# Antibody variants against a Bacillales glutaredoxin domain-containing protein

Target, a glutaredoxin domain-containing protein from Bacillales: MKLYTKTICPKCLWVKSELENAGLAADLVNIDHDEEAKQAIVNAGFLSVPVLEADGKMIGDVKEIVSHIELIAQ

Starting antibody Fv, numbered sequentially along each chain: VH: EVQLVQSGAEVKKPGESLKISCKGSGYTFTEYWLGWVRQMPGKGLEWMGIIITEDSITRYSPSFQGQVTISADKSITTAYLQWSSLKASDTAMYYCARIRVRNFSFAVDLWGQGTLVTVSS VL: DIVMTQTPLSSPVTLGQPASISCRSSQSLLDSNGRNYLSWLQQRPGQPPRLLIYEASNRFSGVPDRFSGSGAGTDFTLKISRVEAEDVGVYYCMQLRGLSYTFGGGTKVEIK

Modelled complex:
Amino acid sequence: MKLYTKTICPKCLWVKSELENAGLAADLVNIDHDEEAKQAIVNAGFLSVPVLEADGKMIGDVKEIVSHIELIAQ
Amino acid sequence: EVQLVQSGAEVKKPGESLKISCKGSGYTFTEYWLGWVRQMPGKGLEWMGIIITEDSITRYSPSFQGQVTISADKSITTAYLQWSSLKASDTAMYYCARIRVRNFSFAVDLWGQGTLVTVSS
Amino acid sequence: DIVMTQTPLSSPVTLGQPASISCRSSQSLLDSNGRNYLSWLQQRPGQPPRLLIYEASNRFSGVPDRFSGSGAGTDFTLKISRVEAEDVGVYYCMQLRGLSYTFGGGTKVEIK
């Protein structure tokens, strides 16, 4: 899994903390330092972070991401 | 300057409701999480819960889940801790605390002055 | 919840001498990116807590260099190289791994 982030992103750290609580790991990708990654989420229709990429799907919105984490941690 | 200012001390009776406040000043309120900490008389520190100030998404410590409500109003840069029915065991000092969340490095870097809540018959 | 155990409970120290406080966690505080989510706090008598050390070893801005933190995983140490009168108070370790934070029981540092 990948978690697309920025340097200042309280919601991103919340999602990372939810992943850690669930015993899951994701590669952190800071789009402030990665133009290809920034373009990738923009091309997928996201204008902000966090964005979670899992199984070839991108999910924005913290509540949807947390719901997805809970589902796969069952 | 950069500060968390809490509401004043409270003296209450069991069964009464209470809402105490924590106002952040001198910084961008929505760039930080806020949390609440209880310190019972002569005891250590206990974490109560955390709020994302921008979205009001909360996480409570298990022993406080269902016992208190944490909320925020970002338009006035203020967080709240609320009881619907106080107990004598709620007598304590309550601190609000700011959580820095930068570069995935975080720390509780600012504390309010505390609000003493006394609940007695 | 992750249980945080501090030792000693009380540390009477002669002025100018070192003090050392130990903190152990029931689970590793190391995250998937190699960060140890442990902080050290100081609470002087009648005051709110203040941050000394974050991520096990990083001194917070304005904290004197006589305070240092070390350790990783489950075992952490706070050292005061030369205790001063202003260092009297209770010291807490705190874990910030995940969203279920907990504190150690505290260590009272006092001048004997």

Nothing here is measured: all structures and effects on binding are a model's predictions.

## Heavy CDR1 and the light-chain contacts

The first variant changes heavy Trp33 to Leu. The tryptophan lies against target Leu13 and Trp14 and hydrogen-bonds to the Pro10 backbone. Predicted affinity is greatly improved. Leucine rests on target Pro10 and Trp14, while heavy Glu54 gains a salt bridge to target Lys11. A smaller aliphatic side chain probably seats better against this helix, outweighing the lost hydrogen bond. This variant becomes the parent sequence.

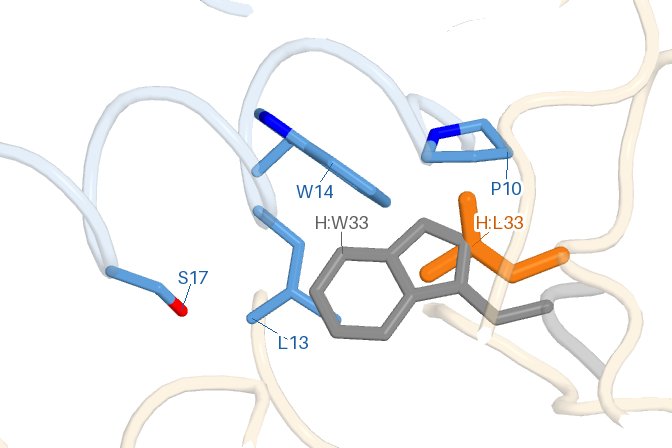
Heavy Trp33 (gray) to Leu (orange), with target Pro10, Leu13, Trp14 and Ser17 in blue. Here and below, any dashes link polar atoms that lie close in one sampled model; the discussion ignores those that don't recur across predictions.

Next come light Ser32 to Asn and light Leu99 to Ile. The serine hydrogen-bonds to target Glu20, and the leucine contacts target Trp14 and Ser17. The predicted outcome is a loss of affinity. Asparagine still reaches Glu20, but isoleucine only grazes Ser17. Lost packing on Trp14 may be responsible, though neither substitution is isolated.

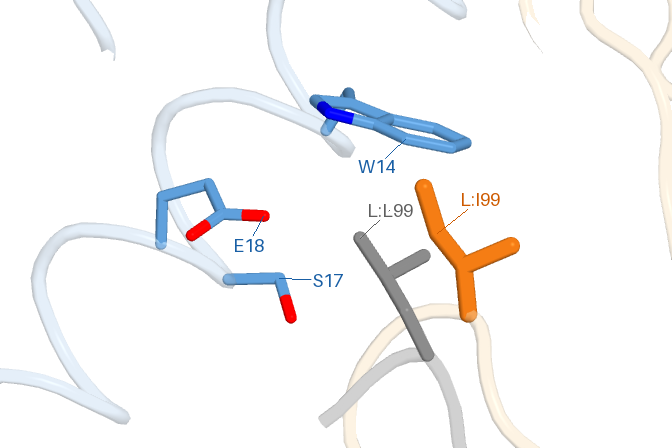
Light Leu99 to Ile, beside target Trp14, Ser17 and Glu18.

Heavy Glu31, which leans on target Ile8, changes to Asp. For modelled binding, this is about neutral. The shorter acid keeps both charge and contact, and the parent sequence retains Glu.

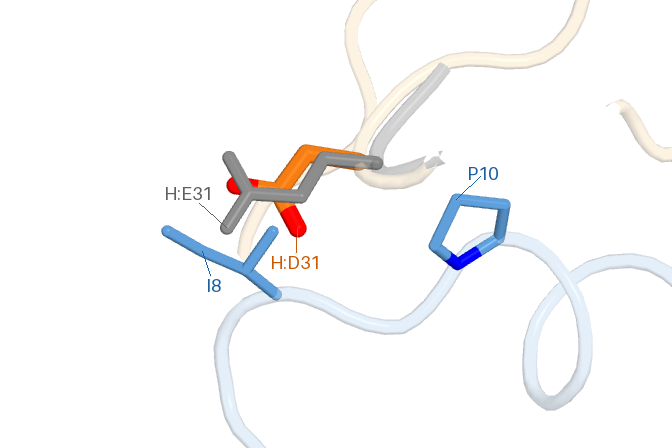
Heavy Glu31 to Asp, near target Ile8 and Pro10.

## The tip of heavy CDR3

Heavy Phe104 to Tyr adds a hydroxyl to a ring lodged among target Thr5, Cys12, Leu13, Lys16 and Leu28. The computed interaction is weakened. Tyrosine hydrogen-bonds to target Thr5 and the Asn30 backbone but leaves Cys12, Leu13 and Lys16. The polar bonds apparently cannot repay the lost packing on the helix.

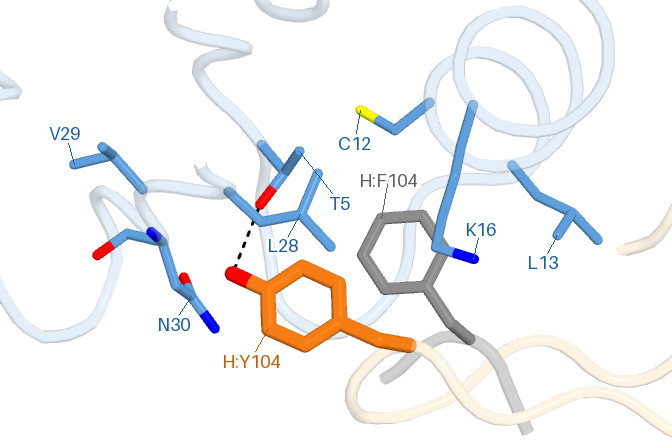
Heavy Phe104 to Tyr, among target Thr5, Cys12, Leu13, Lys16, Leu28 and Asn30.

Heavy Arg102 to Tyr is paired with heavy Asn103 to Ile. Both original residues meet target Thr7, the asparagine through a hydrogen bond between backbones. Predicted affinity is severely compromised. That bond survives, tyrosine moves to target Ile8, and isoleucine reaches target Thr5 and Cys12. Heavy Glu54 loses its packing against target Lys11, but the contacts do not explain so large a drop.

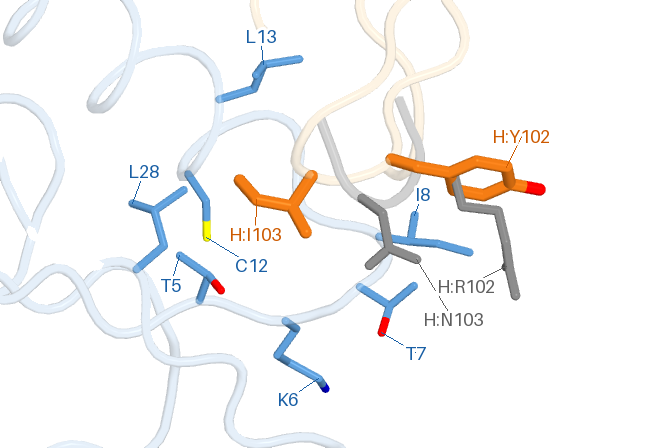
Heavy Arg102 to Tyr and Asn103 to Ile, with target Thr5, Thr7, Ile8 and Cys12.

Heavy Asn103 to Ser and heavy Phe104 to Glu alter the backbone partner of target Thr7 and the ring between the target's helix and strands. A loss of affinity is predicted. Serine keeps the backbone bond. Glutamate forms a salt bridge with target Lys16 but gives up Thr5, Cys12 and Leu13, again suggesting that this site prefers a nonpolar ring.

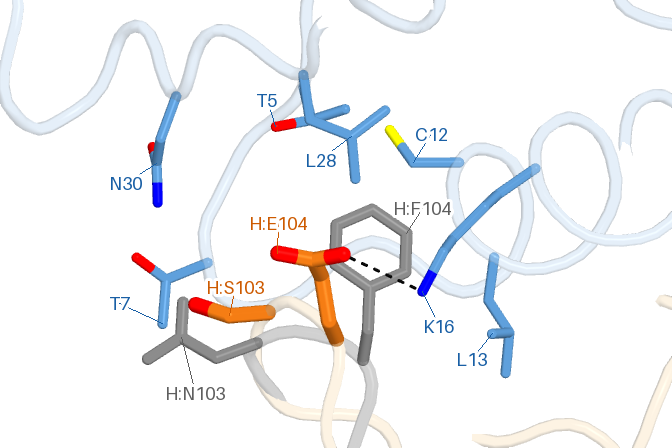
Heavy Asn103 to Ser and Phe104 to Glu, with target Thr7, Leu13, Lys16 and Leu28.

## Heavy CDR2 and light CDR1

Heavy Glu54 to Tyr replaces an acid that lies along target Lys11 and pairs with its charge. For predicted binding, this is highly detrimental. Tyrosine finds no lasting contact, so the salt bridge is likely an important anchor.

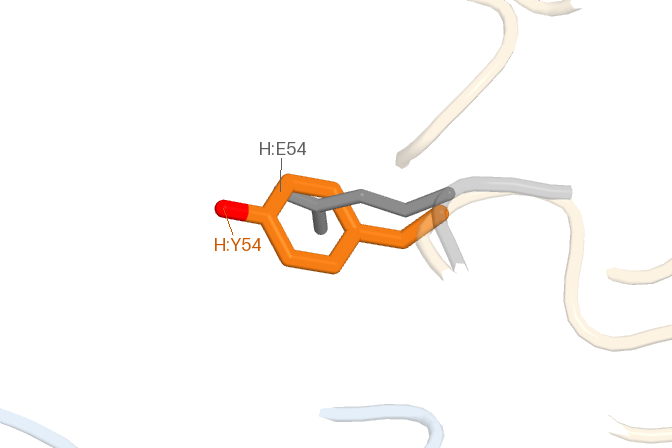
Heavy Glu54 to Tyr, with the earlier binder overlaid on the new pose and no target residue near enough to draw.

Light Ser32 to Gly removes the hydroxyl that bonds to target Glu20. The modelled interaction is weakened. Glycine makes no stable contact and may also loosen the loop.

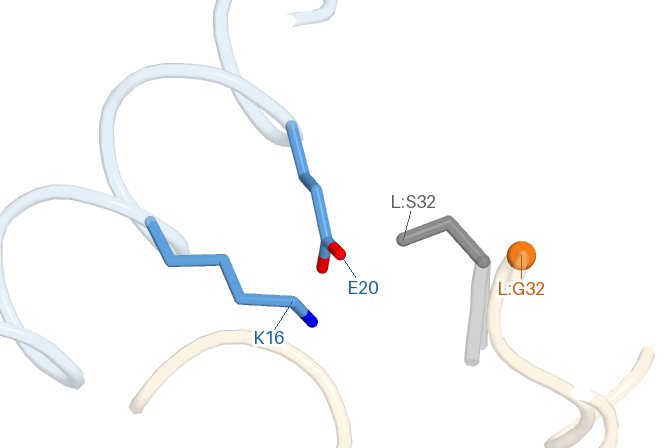
Light Ser32 to Gly, near target Lys16 and Glu20.

Heavy Ile52 to Leu comes with light Asn33 to Asp. The isoleucine contacts target Trp14, while the asparagine brushes target Lys16 and Leu28. Predicted affinity is improved. Leucine spans target Pro10, Lys11 and Trp14, although heavy Asp55 loses its salt bridge to that lysine. The new aspartate only skims target Lys16. Broader packing or charge attraction could account for the gain, and both substitutions enter the parent sequence.

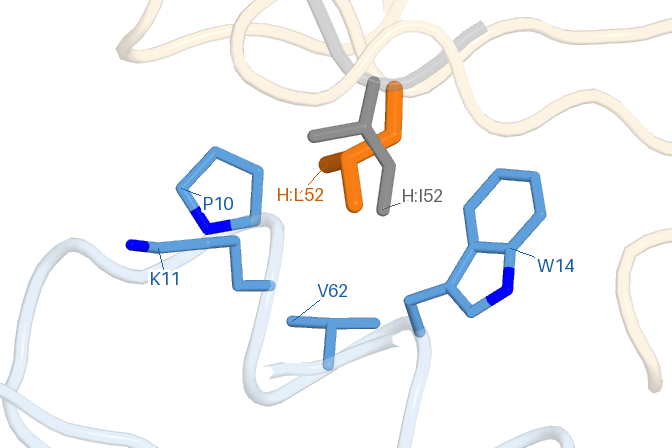
Heavy Ile52 to Leu, with target Pro10, Lys11, Trp14 and Val62.

## Along the target's Thr7 loop and Trp14 helix

Heavy Glu31 to Asp now accompanies heavy Asn103 to Asp. The glutamate touches target Ile8, and the asparagine bonds to target Thr7 and Asn30. Essentially no change in affinity is predicted. All these contacts persist, probably because the replacements are similar in shape. Neither is carried forward.

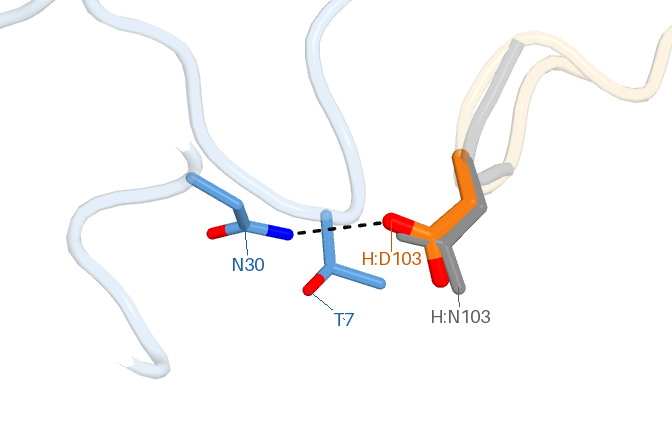
Heavy Asn103 to Asp, beside target Thr7 and Asn30.

Light Gly98, in glancing contact with target Ser17 and Asn21, changes to Phe. For computed binding, this is strongly detrimental. The ring lies against target Glu20 and Asn21, while heavy Asn103 loses its bond to target Asn30. The added bulk may shift the antibody or strain a turn suited to glycine.

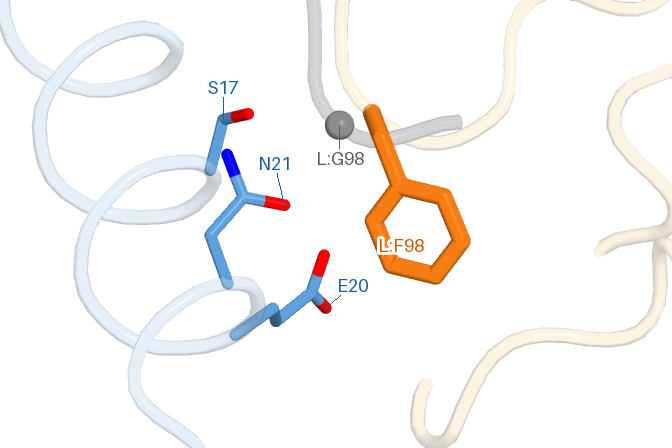
Light Gly98 to Phe, with target Ser17, Glu20 and Asn21.

Another variant combines heavy Leu52 to Gln with heavy Val101 to Leu. The original leucine covers target Pro10, Lys11 and Trp14, and the valine meets target Leu13. The predicted interaction is greatly weakened. The model cannot place this antibody reliably, so its contacts are unknown. Added polarity at heavy 52 and crowding at heavy 101 are both possible causes.

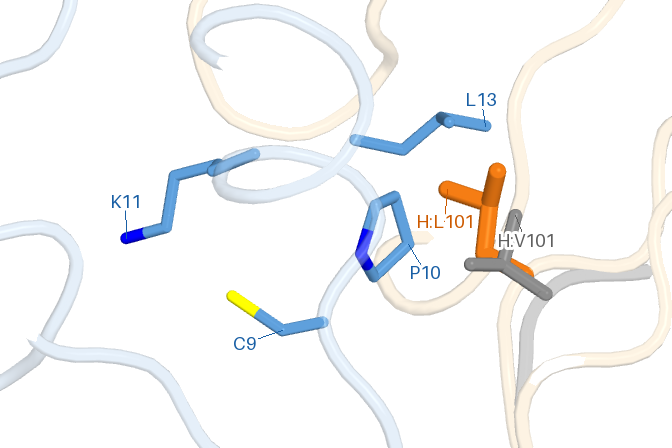
Heavy Val101 to Leu, superimposed on the earlier design's pose, near target Cys9, Pro10, Lys11 and Leu13.

Heavy Phe106 to Met exchanges a ring resting on target Leu13 for a flexible chain. Predicted affinity is improved. Methionine touches the same residue, so the contacts offer no explanation, though it may adapt better to the available space. It joins the parent sequence.

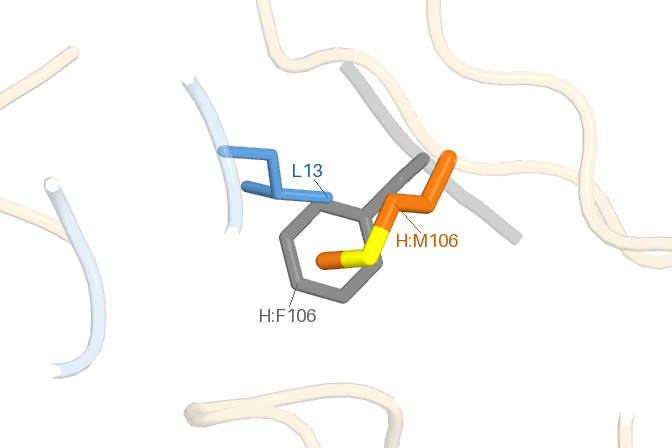
Heavy Phe106 to Met, against target Leu13.

Heavy Leu52 to Thr is combined with heavy Asn103 to Pro. The leucine contacts target Pro10, Lys11 and Trp14, and the asparagine bonds to target Thr7 and Asn30. The predicted outcome is a large loss of affinity. Threonine keeps only Trp14, which heavy Leu33 no longer touches. Proline, lacking a backbone NH and a polar side chain, makes neither hydrogen bond. Either substitution could be costly.

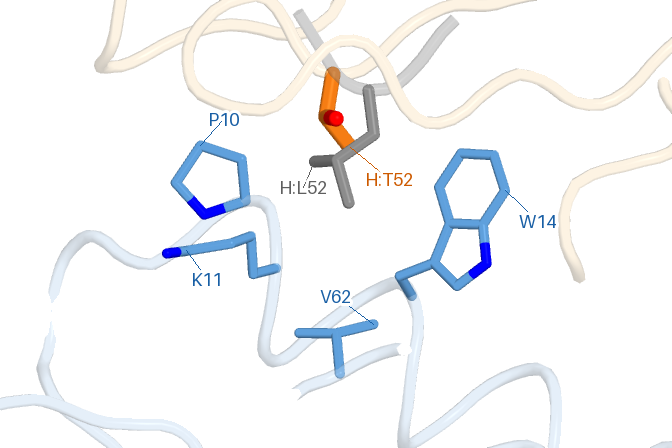
Heavy Leu52 to Thr, with target Pro10, Lys11, Trp14 and Val62.

Heavy Arg102 to Thr comes with light Gly98 to Val. The arginine rests on target Thr7, and the glycine backbone bonds to target Ser17. For modelled binding, the pair is detrimental. Threonine scarcely reaches Thr7 and valine holds no contact, so both losses may contribute.

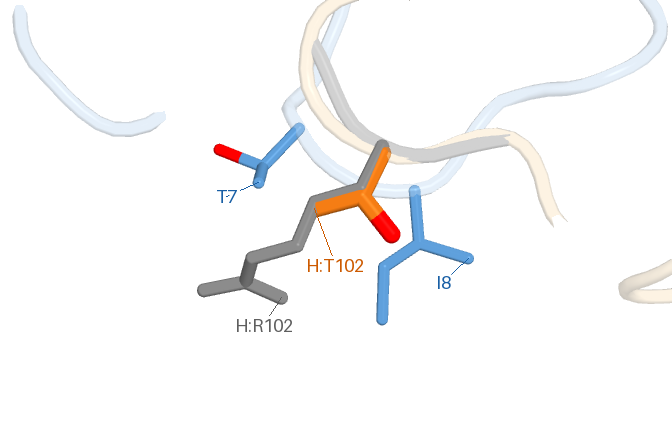
Heavy Arg102 to Thr, near target Thr7 and Ile8.

Heavy Leu33 to Tyr is paired with light Asp31 to Leu. Heavy Leu33 sits on target Pro10 and Trp14, and the aspartate pairs with target Lys16, close to the like charge of Glu20. The computed interaction is weakened. Tyrosine adds hydrogen bonds to the target backbone and reaches Leu13, while light Leu31 contacts target Glu20 but cannot form the salt bridge. The lost charge pair may matter, as may the return of a large ring to heavy 33.

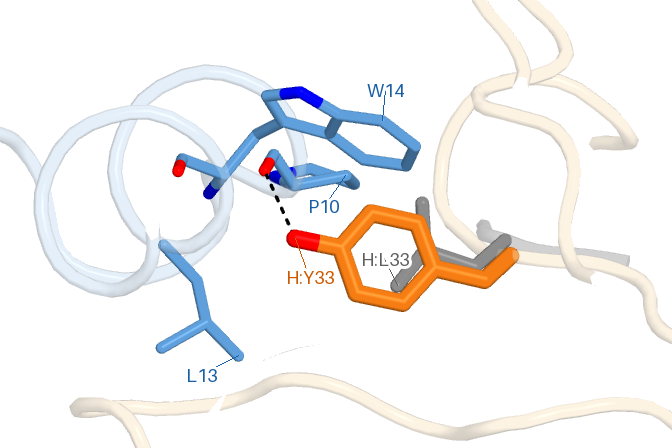
Heavy Leu33 to Tyr, with target Pro10, Leu13 and Trp14.

## The whole interface

The best design carries heavy Trp33 to Leu, Ile52 to Leu and Phe106 to Met, plus light Asn33 to Asp. Its interface is modelled with confidence, and its predicted binding is far better than that of the start.

Final sequence: VH: EVQLVQSGAEVKKPGESLKISCKGSGYTFTEYLLGWVRQMPGKGLEWMGIILTEDSITRYSPSFQGQVTISADKSITTAYLQWSSLKASDTAMYYCARIRVRNFSMAVDLWGQGTLVTVSS VL: DIVMTQTPLSSPVTLGQPASISCRSSQSLLDSDGRNYLSWLQQRPGQPPRLLIYEASNRFSGVPDRFSGSGAGTDFTLKISRVEAEDVGVYYCMQLRGLSYTFGGGTKVEIK

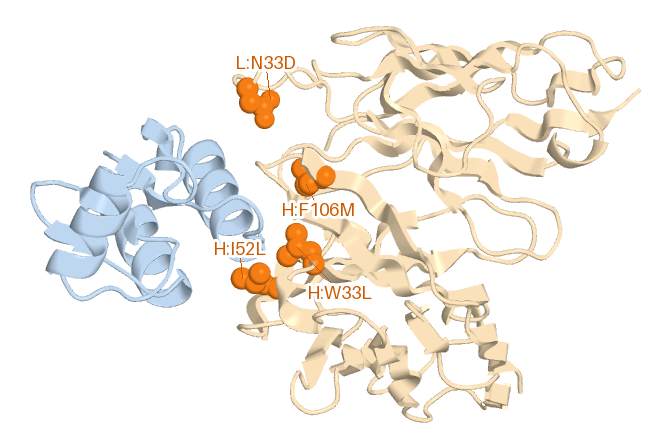
The final complex, with the target pale blue, the antibody pale orange and side chains that differ from the start as orange spheres.

The predictions favor nonpolar cover over target Pro10, Leu13 and Trp14: leucine at heavy 33, methionine at heavy 106 and, on evidence from paired substitutions only, leucine at heavy 52 and light 99. Heavy Phe104 suits the site between the target's helix and strands. Around this core, they favor heavy Glu54 opposite target Lys11, light Ser32 at target Glu20, and probably light Asp31 at target Lys16. Heavy 31 and 103 tolerate aspartate.

They disfavor tryptophan at heavy 33, polar replacements for heavy Phe104, loss of the acid at heavy 54, and bulk at light Gly98. Less certainly, they argue against polar residues at heavy 52, replacing heavy Arg102, and proline at heavy 103. On this target, an extra hydrogen bond appears to be worth less than a nonpolar side chain that fits.